Researcher: Target Trp54 catches my eye first: a large aromatic side chain on an exposed loop, beside Lys53 and Pro55. The target is an RND transporter from an unclassified Betaproteobacterium, and the sequence may be only one of its domains.
Target sequence: MTATIAAFAFLVLASGSIHGAEGEAHKGQGTVNRVDANAGKVNLTHGPISSLKWPGMTMDFAVKDKQGLAKLKAGQKVEFKVAEQGKGQYVITEIAPVK
The binder is a nanobody, numbered sequentially along the chain.
Starting design: QVQLVESGGGLVQAGGSLRLSCAASRSDFFVLRYGWYRQAPGKQRELVADIQSNGRTDYADSVKGRFTIARDNAKNTAYLQMNSLKPEDTAVYYCNAIDPGRPGEQLWGQGTQVTVSS

Here is the predicted structure of the unmutated complex.
Amino acid sequence: MTATIAAFAFLVLASGSIHGAEGEAHKGQGTVNRVDANAGKVNLTHGPISSLKWPGMTMDFAVKDKQGLAKLKAGQKVEFKVAEQGKGQYVITEIAPVK
Amino acid sequence: QVQLVESGGGLVQAGGSLRLSCAASRSDFFVLRYGWYRQAPGKQRELVADIQSNGRTDYADSVKGRFTIARDNAKNTAYLQMNSLKPEDTAVYYCNAIDPGRPGEQLWGQGTQVTVSS
Repeated sequence: MTATIAAFAFLVLASGSIHGAEGEAHKGQGTVNRVDANAGKVNLTHGPISSLKWPGMTMDFAVKDKQGLAKLKAGQKVEFKVAEQGKGQYVITEIAPVK
Repeated sequence: QVQLVESGGGLVQAGGSLRLSCAASRSDFFVLRYGWYRQAPGKQRELVADIQSNGRTDYADSVKGRFTIARDNAKNTAYLQMNSLKPEDTAVYYCNAIDPGRPGEQLWGQGTQVTVSS
């Protein structure tokens, strides 16, 4: 009798996964101010990112795939995705020119 | 050029409440993350609570259920509501923020003393 109740409690109380996965990707758009392709960094002035409650602002970003920076230059308009990689730490996971 | 100013510390009896404020000095500056840290004499500085730009919060186990962090982005201010205070909460409380122009570096306030008497 008591063993059956324990089995039910065990199933109901199973915790969700605790992995250090990257946060949800958030879309943004903006203009490149400068690129450091060797360091894998870009400075952007971007519009609001409502999913993060960010206003338009100028920000330095690390970029996950440095090769995506090779075709960018100052003045280039871009679309990008950003994810939280640590508390208050954000990394661009995708970035591409737009017309 | 952004400064953080803590206020709201003081002396309080055990079981009491205090509300700390952390104001950023510029309104044209957006804080990616606020954190509250504390340091008791002879101990290492420890994270108490933090809050992200979208309002997501995290707490140290020792304060869960008693402390609440909040932010008001229009005022560039973070708050720490501290309820059911214990003598072991006695510490200097520091505000911390992440600047979007320098996200690898953190800004720190000067600290505000919280003393909880038995």
How does it sit on the site?

Modeller: Binder Phe30 and Leu32, in CDR1, pack on target Trp54. On the other side of the site, Asp50 and Asp58, in CDR2, form salt bridges with target Lys87. CDR3 runs along target Met57, Met59 and Asp60. All of this is computed: the structures are models, and every verdict on binding is a prediction read from a modelled interface, not a measurement. The starting design is the first reference.

Researcher: Trial 1 is G101H, in CDR3. Gly101 lies lightly against target Thr58 and Asp60. What does histidine do there?

Modeller: The modelled interface deteriorates sharply, so the reference stays. Glycine has no side chain, while histidine brings a bulky ring, and the model finds no placement it can trust. Crowding is a plausible inference.

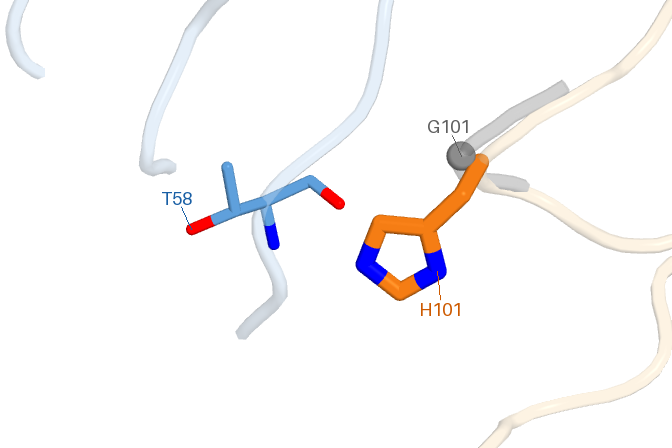
G101H, with the old side chain in grey, the new one in orange and target Thr58 in blue. Only one of the repeated predictions is pictured each time, with dashes for its possible hydrogen bonds; the description keeps to bonds found in a majority of the models.

Researcher: Next is D58G in CDR2, at one of the two aspartates that meet target Lys87.

Modeller: It is predicted to bind far more weakly, and the reference is kept. Asp58 packs on Lys87 and forms a salt bridge with it. Glycine can offer neither charge nor side chain, which probably explains the loss, though the variant's own pose is too uncertain to read.

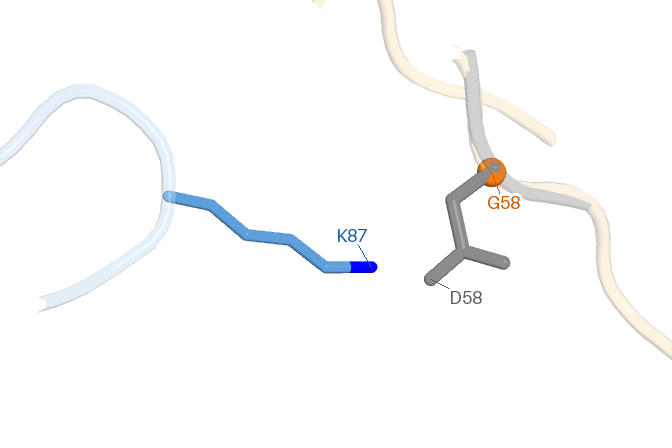
D58G, laid onto the earlier design's pose, with target Lys87.

Researcher: Trial 3 is F30W. Phe30 packs on target Trp54, Pro55 and Met57. Does a larger aromatic suit them?

Modeller: The variant ranks far lower, leaving the reference in place. Tryptophan is also aromatic and greasy, so its extra size may be the problem. That is an inference, since no reliable pose emerges.

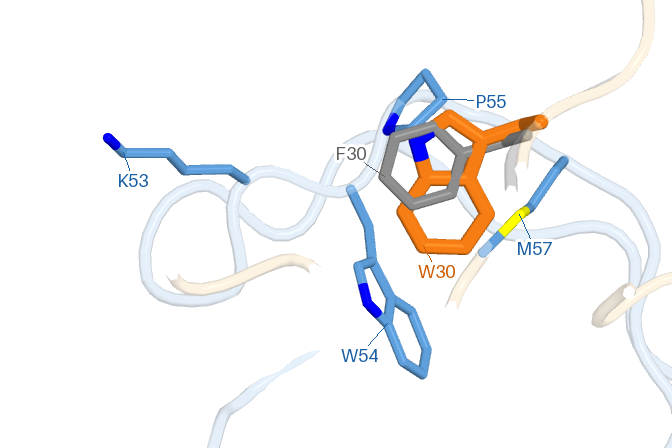
F30W, laid onto the earlier design's pose, with target Lys53, Trp54, Pro55 and Met57.

Researcher: Then P103S, in CDR3. Pro103 packs on target Asp60, and its own backbone hydrogen-bonds to Gln89.

Modeller: Predicted binding is essentially unchanged, so the reference is not replaced. Ser103 keeps only light contact with Lys41, Asp60 and Gln89. Elsewhere, binder Asp50 and Gln52 stop packing on Lys87, and Gln52 loses its hydrogen bond to the backbone of Gly88. The contacts don't show what offsets these losses.

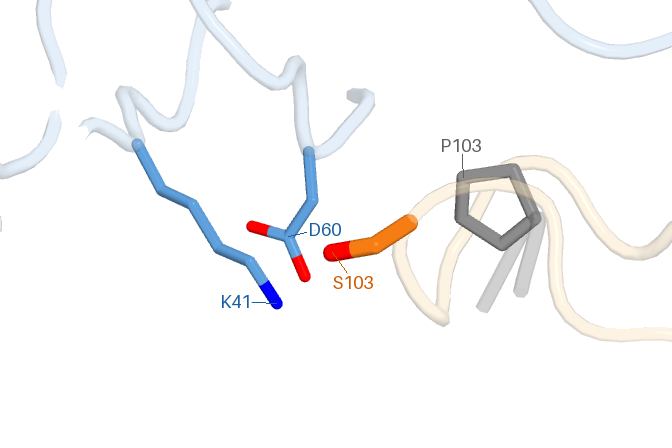
P103S, with target Lys41 and Asp60.

Researcher: Trial 5 combines three mutations: F30D in CDR1, with Q52Y and N54I in CDR2. Gln52 packs on target Lys87 and its side chain hydrogen-bonds to the backbone of Gly88; Asn54 packs on Leu52.

Modeller: The predicted effect is strongly negative, and the reference stands. F30D puts a charge where a greasy ring had met Trp54, Pro55 and Met57, a likely handicap. Still, the three mutations arrive together, and without a dependable pose the blame can't be divided.

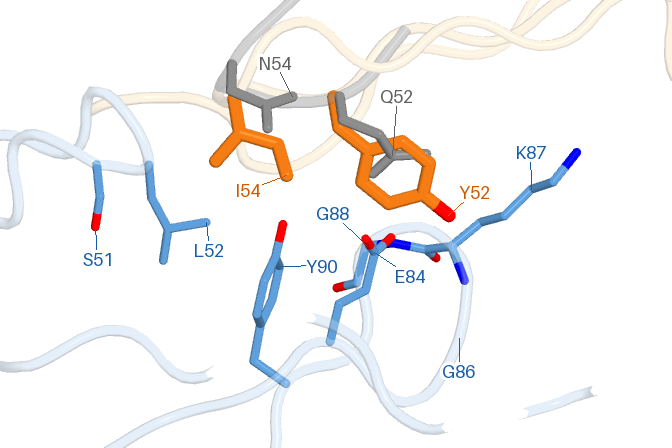
Q52Y and N54I, laid onto the earlier design's pose, with target Leu52, Glu84, Lys87 and Gly88 among the residues drawn.

Researcher: Another triple: F30Y, D58W and G104S. Gly104, in CDR3, has no steady contact with the target.

Modeller: The modelled interface deteriorates greatly; the reference is unchanged. D58W removes a negative charge that pairs with target Lys87, which may well hurt. F30Y adds a hydroxyl to the ring facing Trp54, but this trial can't say what that costs on its own.

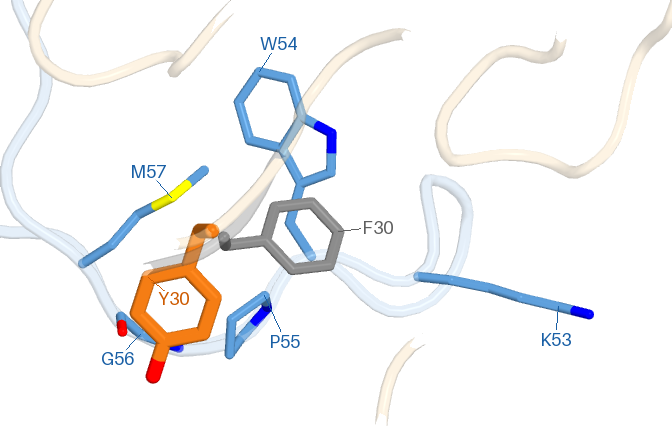
F30Y, laid onto the earlier design's pose, with target Trp54, Pro55 and Met57 among the residues drawn.

Researcher: Trial 7 returns to position 103 with P103R.

Modeller: Arginine is predicted to bind much more weakly than the reference, which carries on. Serine is tolerated at this position, so losing proline isn't enough to explain the drop. Arginine's length and positive charge are the likelier trouble, although the model gives no firm pose to confirm it.

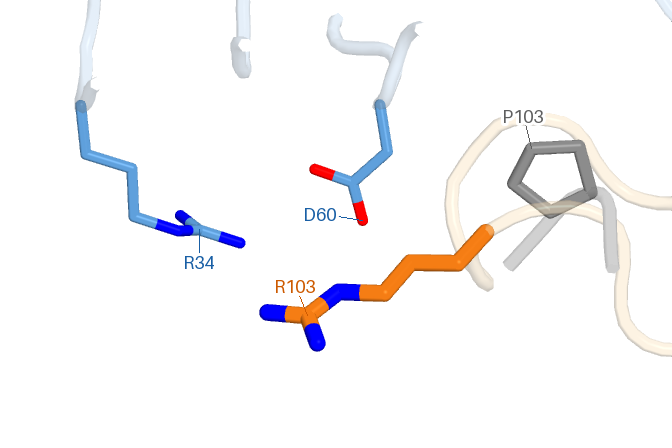
P103R, laid onto the earlier design's pose, with target Arg34 and Asp60.

Researcher: And N54D, at the CDR2 residue that packs on target Leu52?

Modeller: It ranks far lower, and the reference remains. Aspartate is close to asparagine in size but carries a negative charge. A charge beside greasy Leu52 is a reasonable suspect, though again the pose can't be relied on.

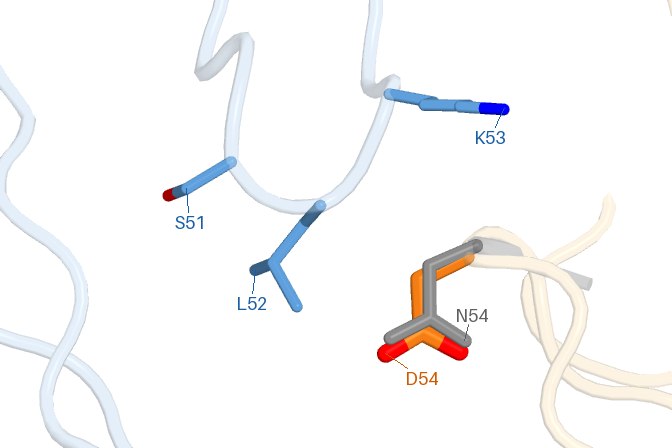
N54D, laid onto the earlier design's pose, with target Ser51, Leu52 and Lys53.

Researcher: Trial 9 brings R33L, S53T and P100A, one in each CDR. Arg33 packs on target Lys87 and Gly88. Ser53's side chain hydrogen-bonds to the backbone of Leu52, and the residue also bonds with Trp54. Pro100 packs on Met57 and Met59 and shares a backbone hydrogen bond with Asp60.

Modeller: The modelled interface improves, and this triple mutant becomes the reference. Leu33 still packs on Lys87. Thr53 keeps the bond to Leu52's backbone and now packs on Trp54. Ala100 keeps only Met57. Leu32 gains packing on Tyr90, while Gln52 loses its contacts with Lys87 and Gly88, and Pro103 its packing on Asp60. Removing Arg33's positive charge from beside Lys87 may help, but no single mutation can take the credit.

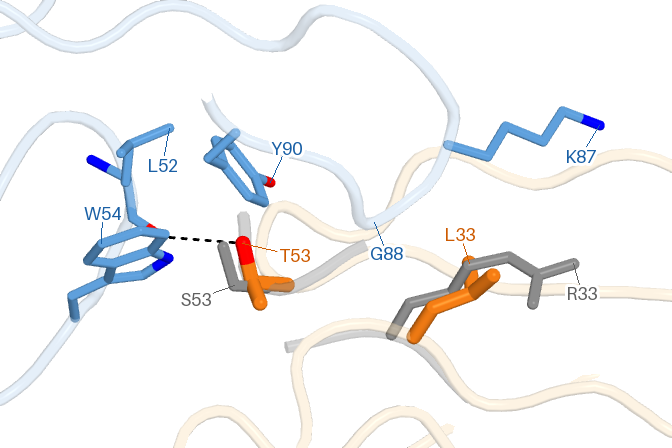
S53T and R33L, with target Leu52, Trp54, Lys87, Gly88 and Tyr90.

Researcher: On that new reference, L32P. Leu32 now packs on target Trp54 and Tyr90.

Modeller: Predicted binding is severely reduced, so the triple mutant stays as the reference. Proline is smaller than leucine and stiffens the backbone, so both the packing and the loop's shape could suffer. No convincing pose is left to tell which.

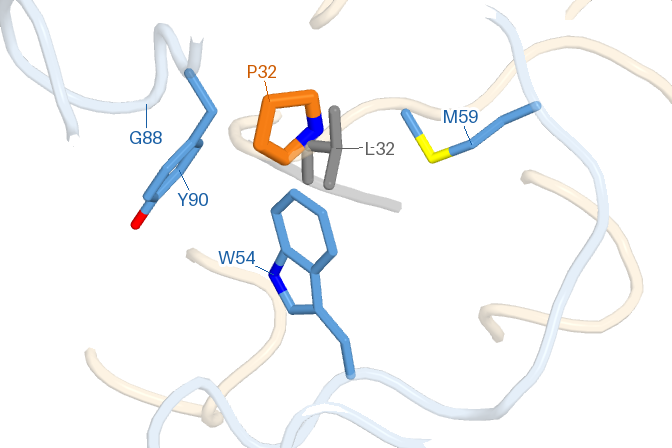
L32P, with target Trp54, Met59, Gly88 and Tyr90.

Researcher: Trial 11 is Q52D. In the current reference, Gln52 only grazes target Glu84 and Lys87.

Modeller: The variant is predicted to bind more tightly and becomes the reference. The contacts don't readily explain it: Asp52 sits close to Glu84, which has the same charge and should if anything repel it. Nearby, Asn54's side chain gains a hydrogen bond to the backbone of Ser51, perhaps part of the answer.

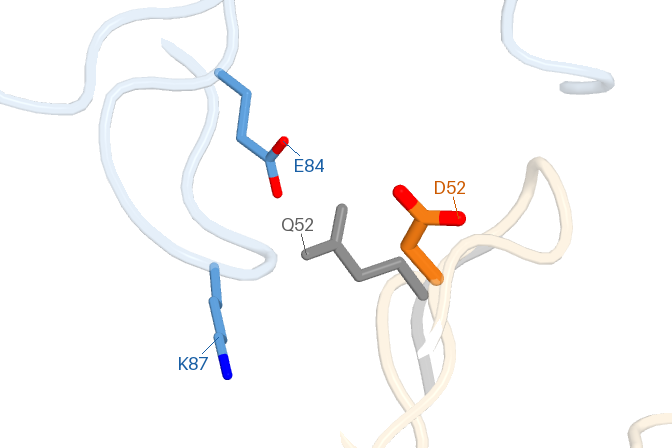
Q52D, with target Glu84 and Lys87.

Researcher: Three CDR2 neighbours change next: D52N, T53R and N54L.

Modeller: The combination ranks far lower, and the Q52D design is kept. Asn52 only skims Glu84. Arg53 loses threonine's hydrogen bond to Leu52's backbone and its packing on Trp54, keeping faint contacts. Leu54 packs on Leu52 and Lys53 but gives up the bond to Ser51. The whole pose shifts, with Ala100 gaining Met59 and Pro103 losing it. Arginine's bulk and charge near Lys53 may be a burden, but the trial doesn't isolate it.

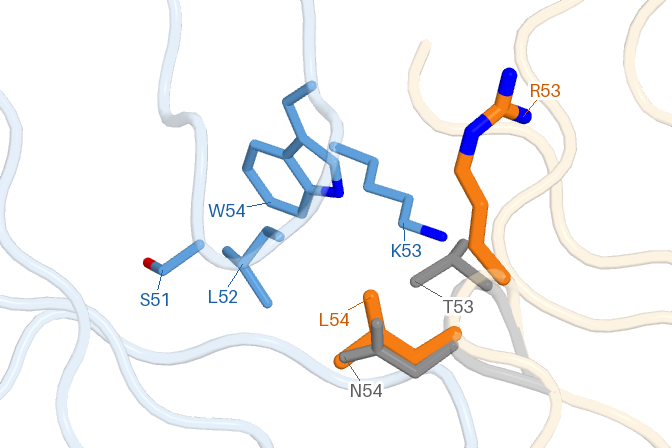
N54L and T53R, with the old binder laid onto the new pose and target Ser51, Leu52, Lys53 and Trp54.

Researcher: Back to CDR1 for F30V, a smaller greasy side chain against Trp54, Pro55 and Met57.

Modeller: The predicted effect is strongly negative; the reference holds. Valine is greasy but has no ring and less surface to offer, so greasiness alone seems not to be enough here. The pose is unreliable.

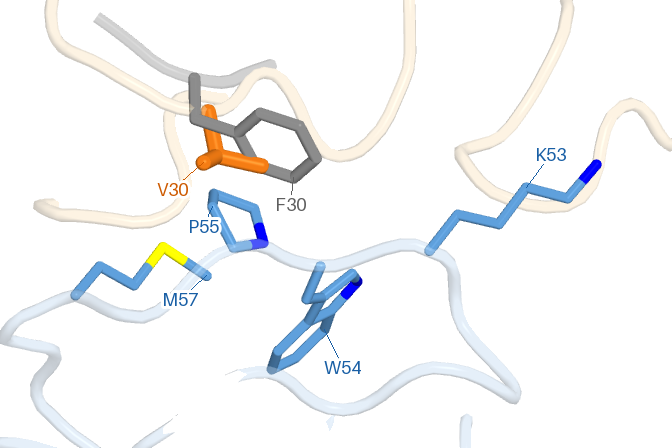
F30V, laid onto the earlier design's pose, with target Lys53, Trp54, Pro55 and Met57.

Researcher: Then F30H, which keeps a ring but makes it more polar?

Modeller: It too is predicted to bind far more weakly, and the reference doesn't move. Histidine's polarity probably suits this greasy patch poorly. The model can't place the variant with confidence.

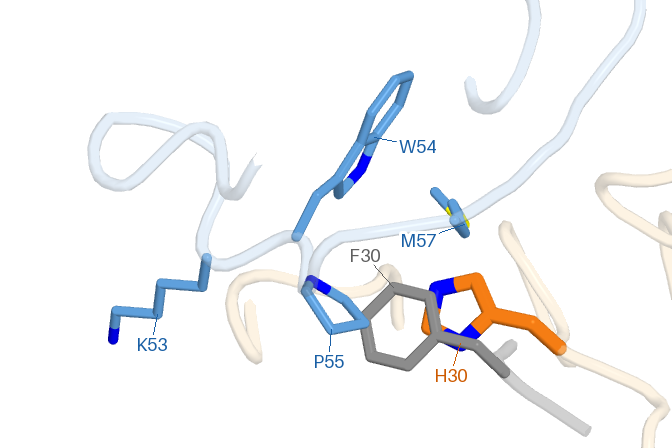
F30H, with target Lys53, Trp54, Pro55 and Met57.

Researcher: Trial 15 is N54I by itself. Asn54 packs on target Leu52 and its side chain hydrogen-bonds to the backbone of Ser51.

Modeller: The modelled interface improves, and N54I joins the reference. Ile54 gives up the hydrogen bond but packs on both Leu52 and Lys53. A greasy side chain against Leu52 plausibly repays the lost bond.

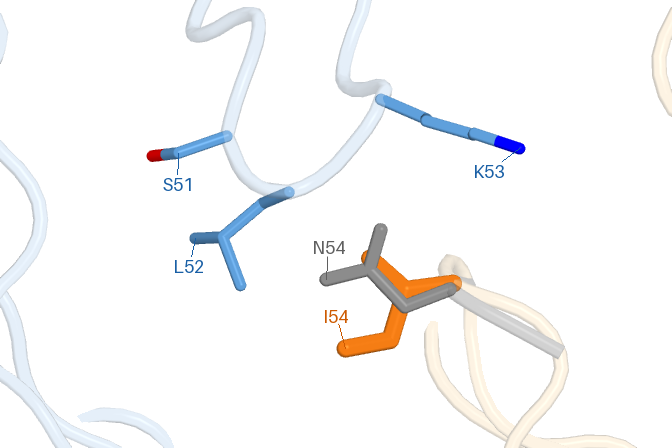
N54I, with target Ser51, Leu52 and Lys53.

Researcher: Now G101H again, on this changed background, where Gly101 has no steady target contact.

Modeller: Predicted binding is about the same this time, so the reference stays as it is. His101 lightly touches Met57 and Thr58, the pose shifts, and Ala100 gains packing on Met59. The same mutation fared far worse on the starting design, so its effect depends on the surrounding sequence.

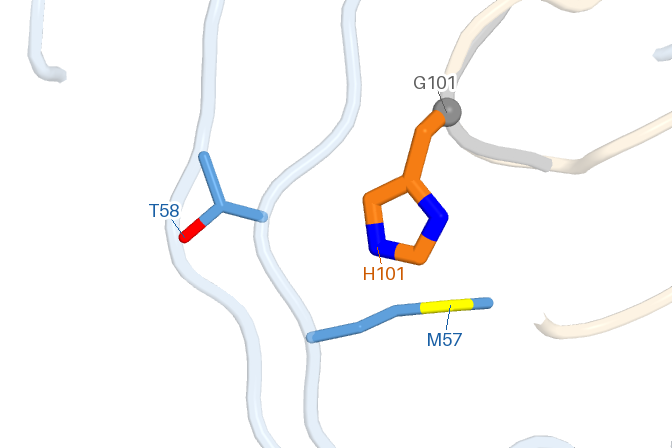
G101H, with the old binder laid onto the new pose and target Met57 and Thr58.

Researcher: Trial 17 is F29V in CDR1, next to Phe30 but without steady contact with the target.

Modeller: The variant ranks higher and becomes the reference. Val29 has no steady target contact either, so the contacts don't explain the gain. An indirect effect through the CDR1 loop is possible, but that is a guess.

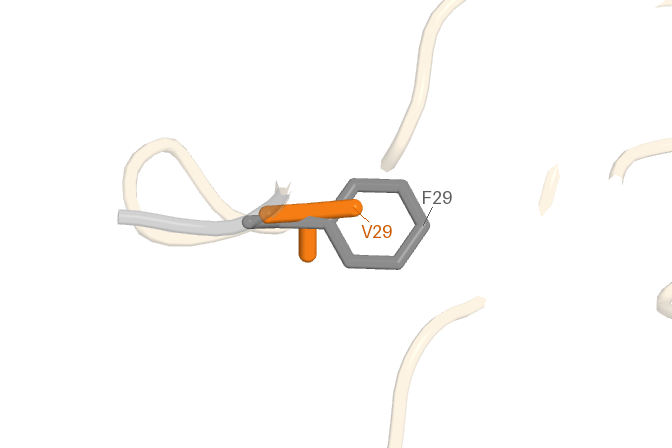
F29V, where no target residue is close enough to be drawn.

Researcher: Next come L33Y, T53S and Q106G together. Leu33 packs on target Lys87 and Gly88, Thr53 packs on Trp54 and bonds to Leu52's backbone, and Gln106 has no steady contact.

Modeller: Predicted binding is reduced, plainly though not drastically, and the F29V design remains the reference. Tyr33 keeps both of leucine's contacts. Ser53 keeps the bond to Leu52 but trades packing on Trp54 for a hydrogen bond. Gly106 just reaches Thr4. The pose shifts and Pro103 loses Met59. The loss can't be pinned on one mutation.

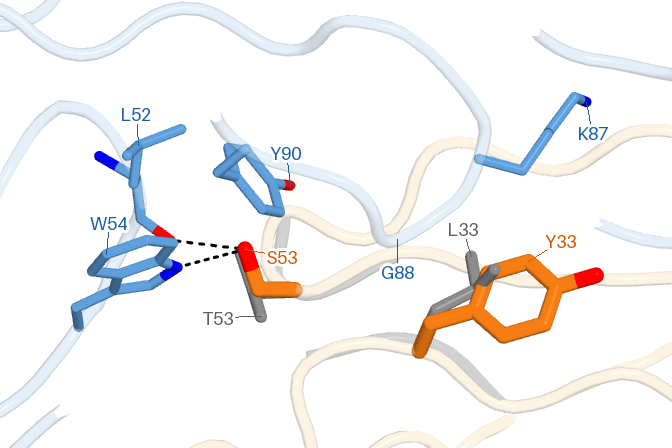
T53S and L33Y, with the old binder laid onto the new pose and target Leu52, Trp54, Lys87, Gly88 and Tyr90.

Researcher: Which design stands as the best overall?

Modeller: The one from trial 17, carrying F29V, R33L, Q52D, S53T, N54I and P100A. Its predicted gain over the starting design is large, and its modelled interface is confident.
Final design: QVQLVESGGGLVQAGGSLRLSCAASRSDVFVLLYGWYRQAPGKQRELVADIDTIGRTDYADSVKGRFTIARDNAKNTAYLQMNSLKPEDTAVYYCNAIDAGRPGEQLWGQGTQVTVSS

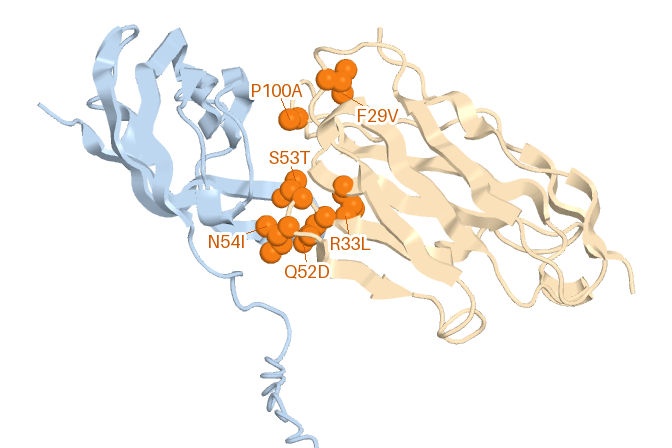
The whole final complex, with the target in pale blue, the binder in pale orange and the side chains that differ from the start as orange spheres.

Researcher: So what does this target want from a binder?

Modeller: The predictions favour a greasy CDR1 against Trp54, with phenylalanine at position 30. Tryptophan, valine and histidine each fail there alone, and tyrosine and aspartate fail in combinations. Leucine at 32 packs on Trp54 and Tyr90, and proline is best avoided.

Lys87 calls for negative charge. Asp50 and Asp58 both pair with it in the final model, and losing Asp58 is costly in D58G. Leucine at 33 looks suitable beside them, though it was only tested in company.

In CDR2, isoleucine at 54 suits Leu52 and Lys53, while aspartate does badly. Threonine at 53 bonds to Leu52's backbone and packs on Trp54, but its own share is unproven. Aspartate at 52 is favoured for reasons the contacts leave open.

In CDR3, position 103 accepts proline or serine but not arginine. Alanine at 100 belongs to an improved combination, so its value alone is unknown. Glycine at 101 is the safer choice, since histidine's effect varies with the background. And F29V is a reminder that a residue without target contact can still matter.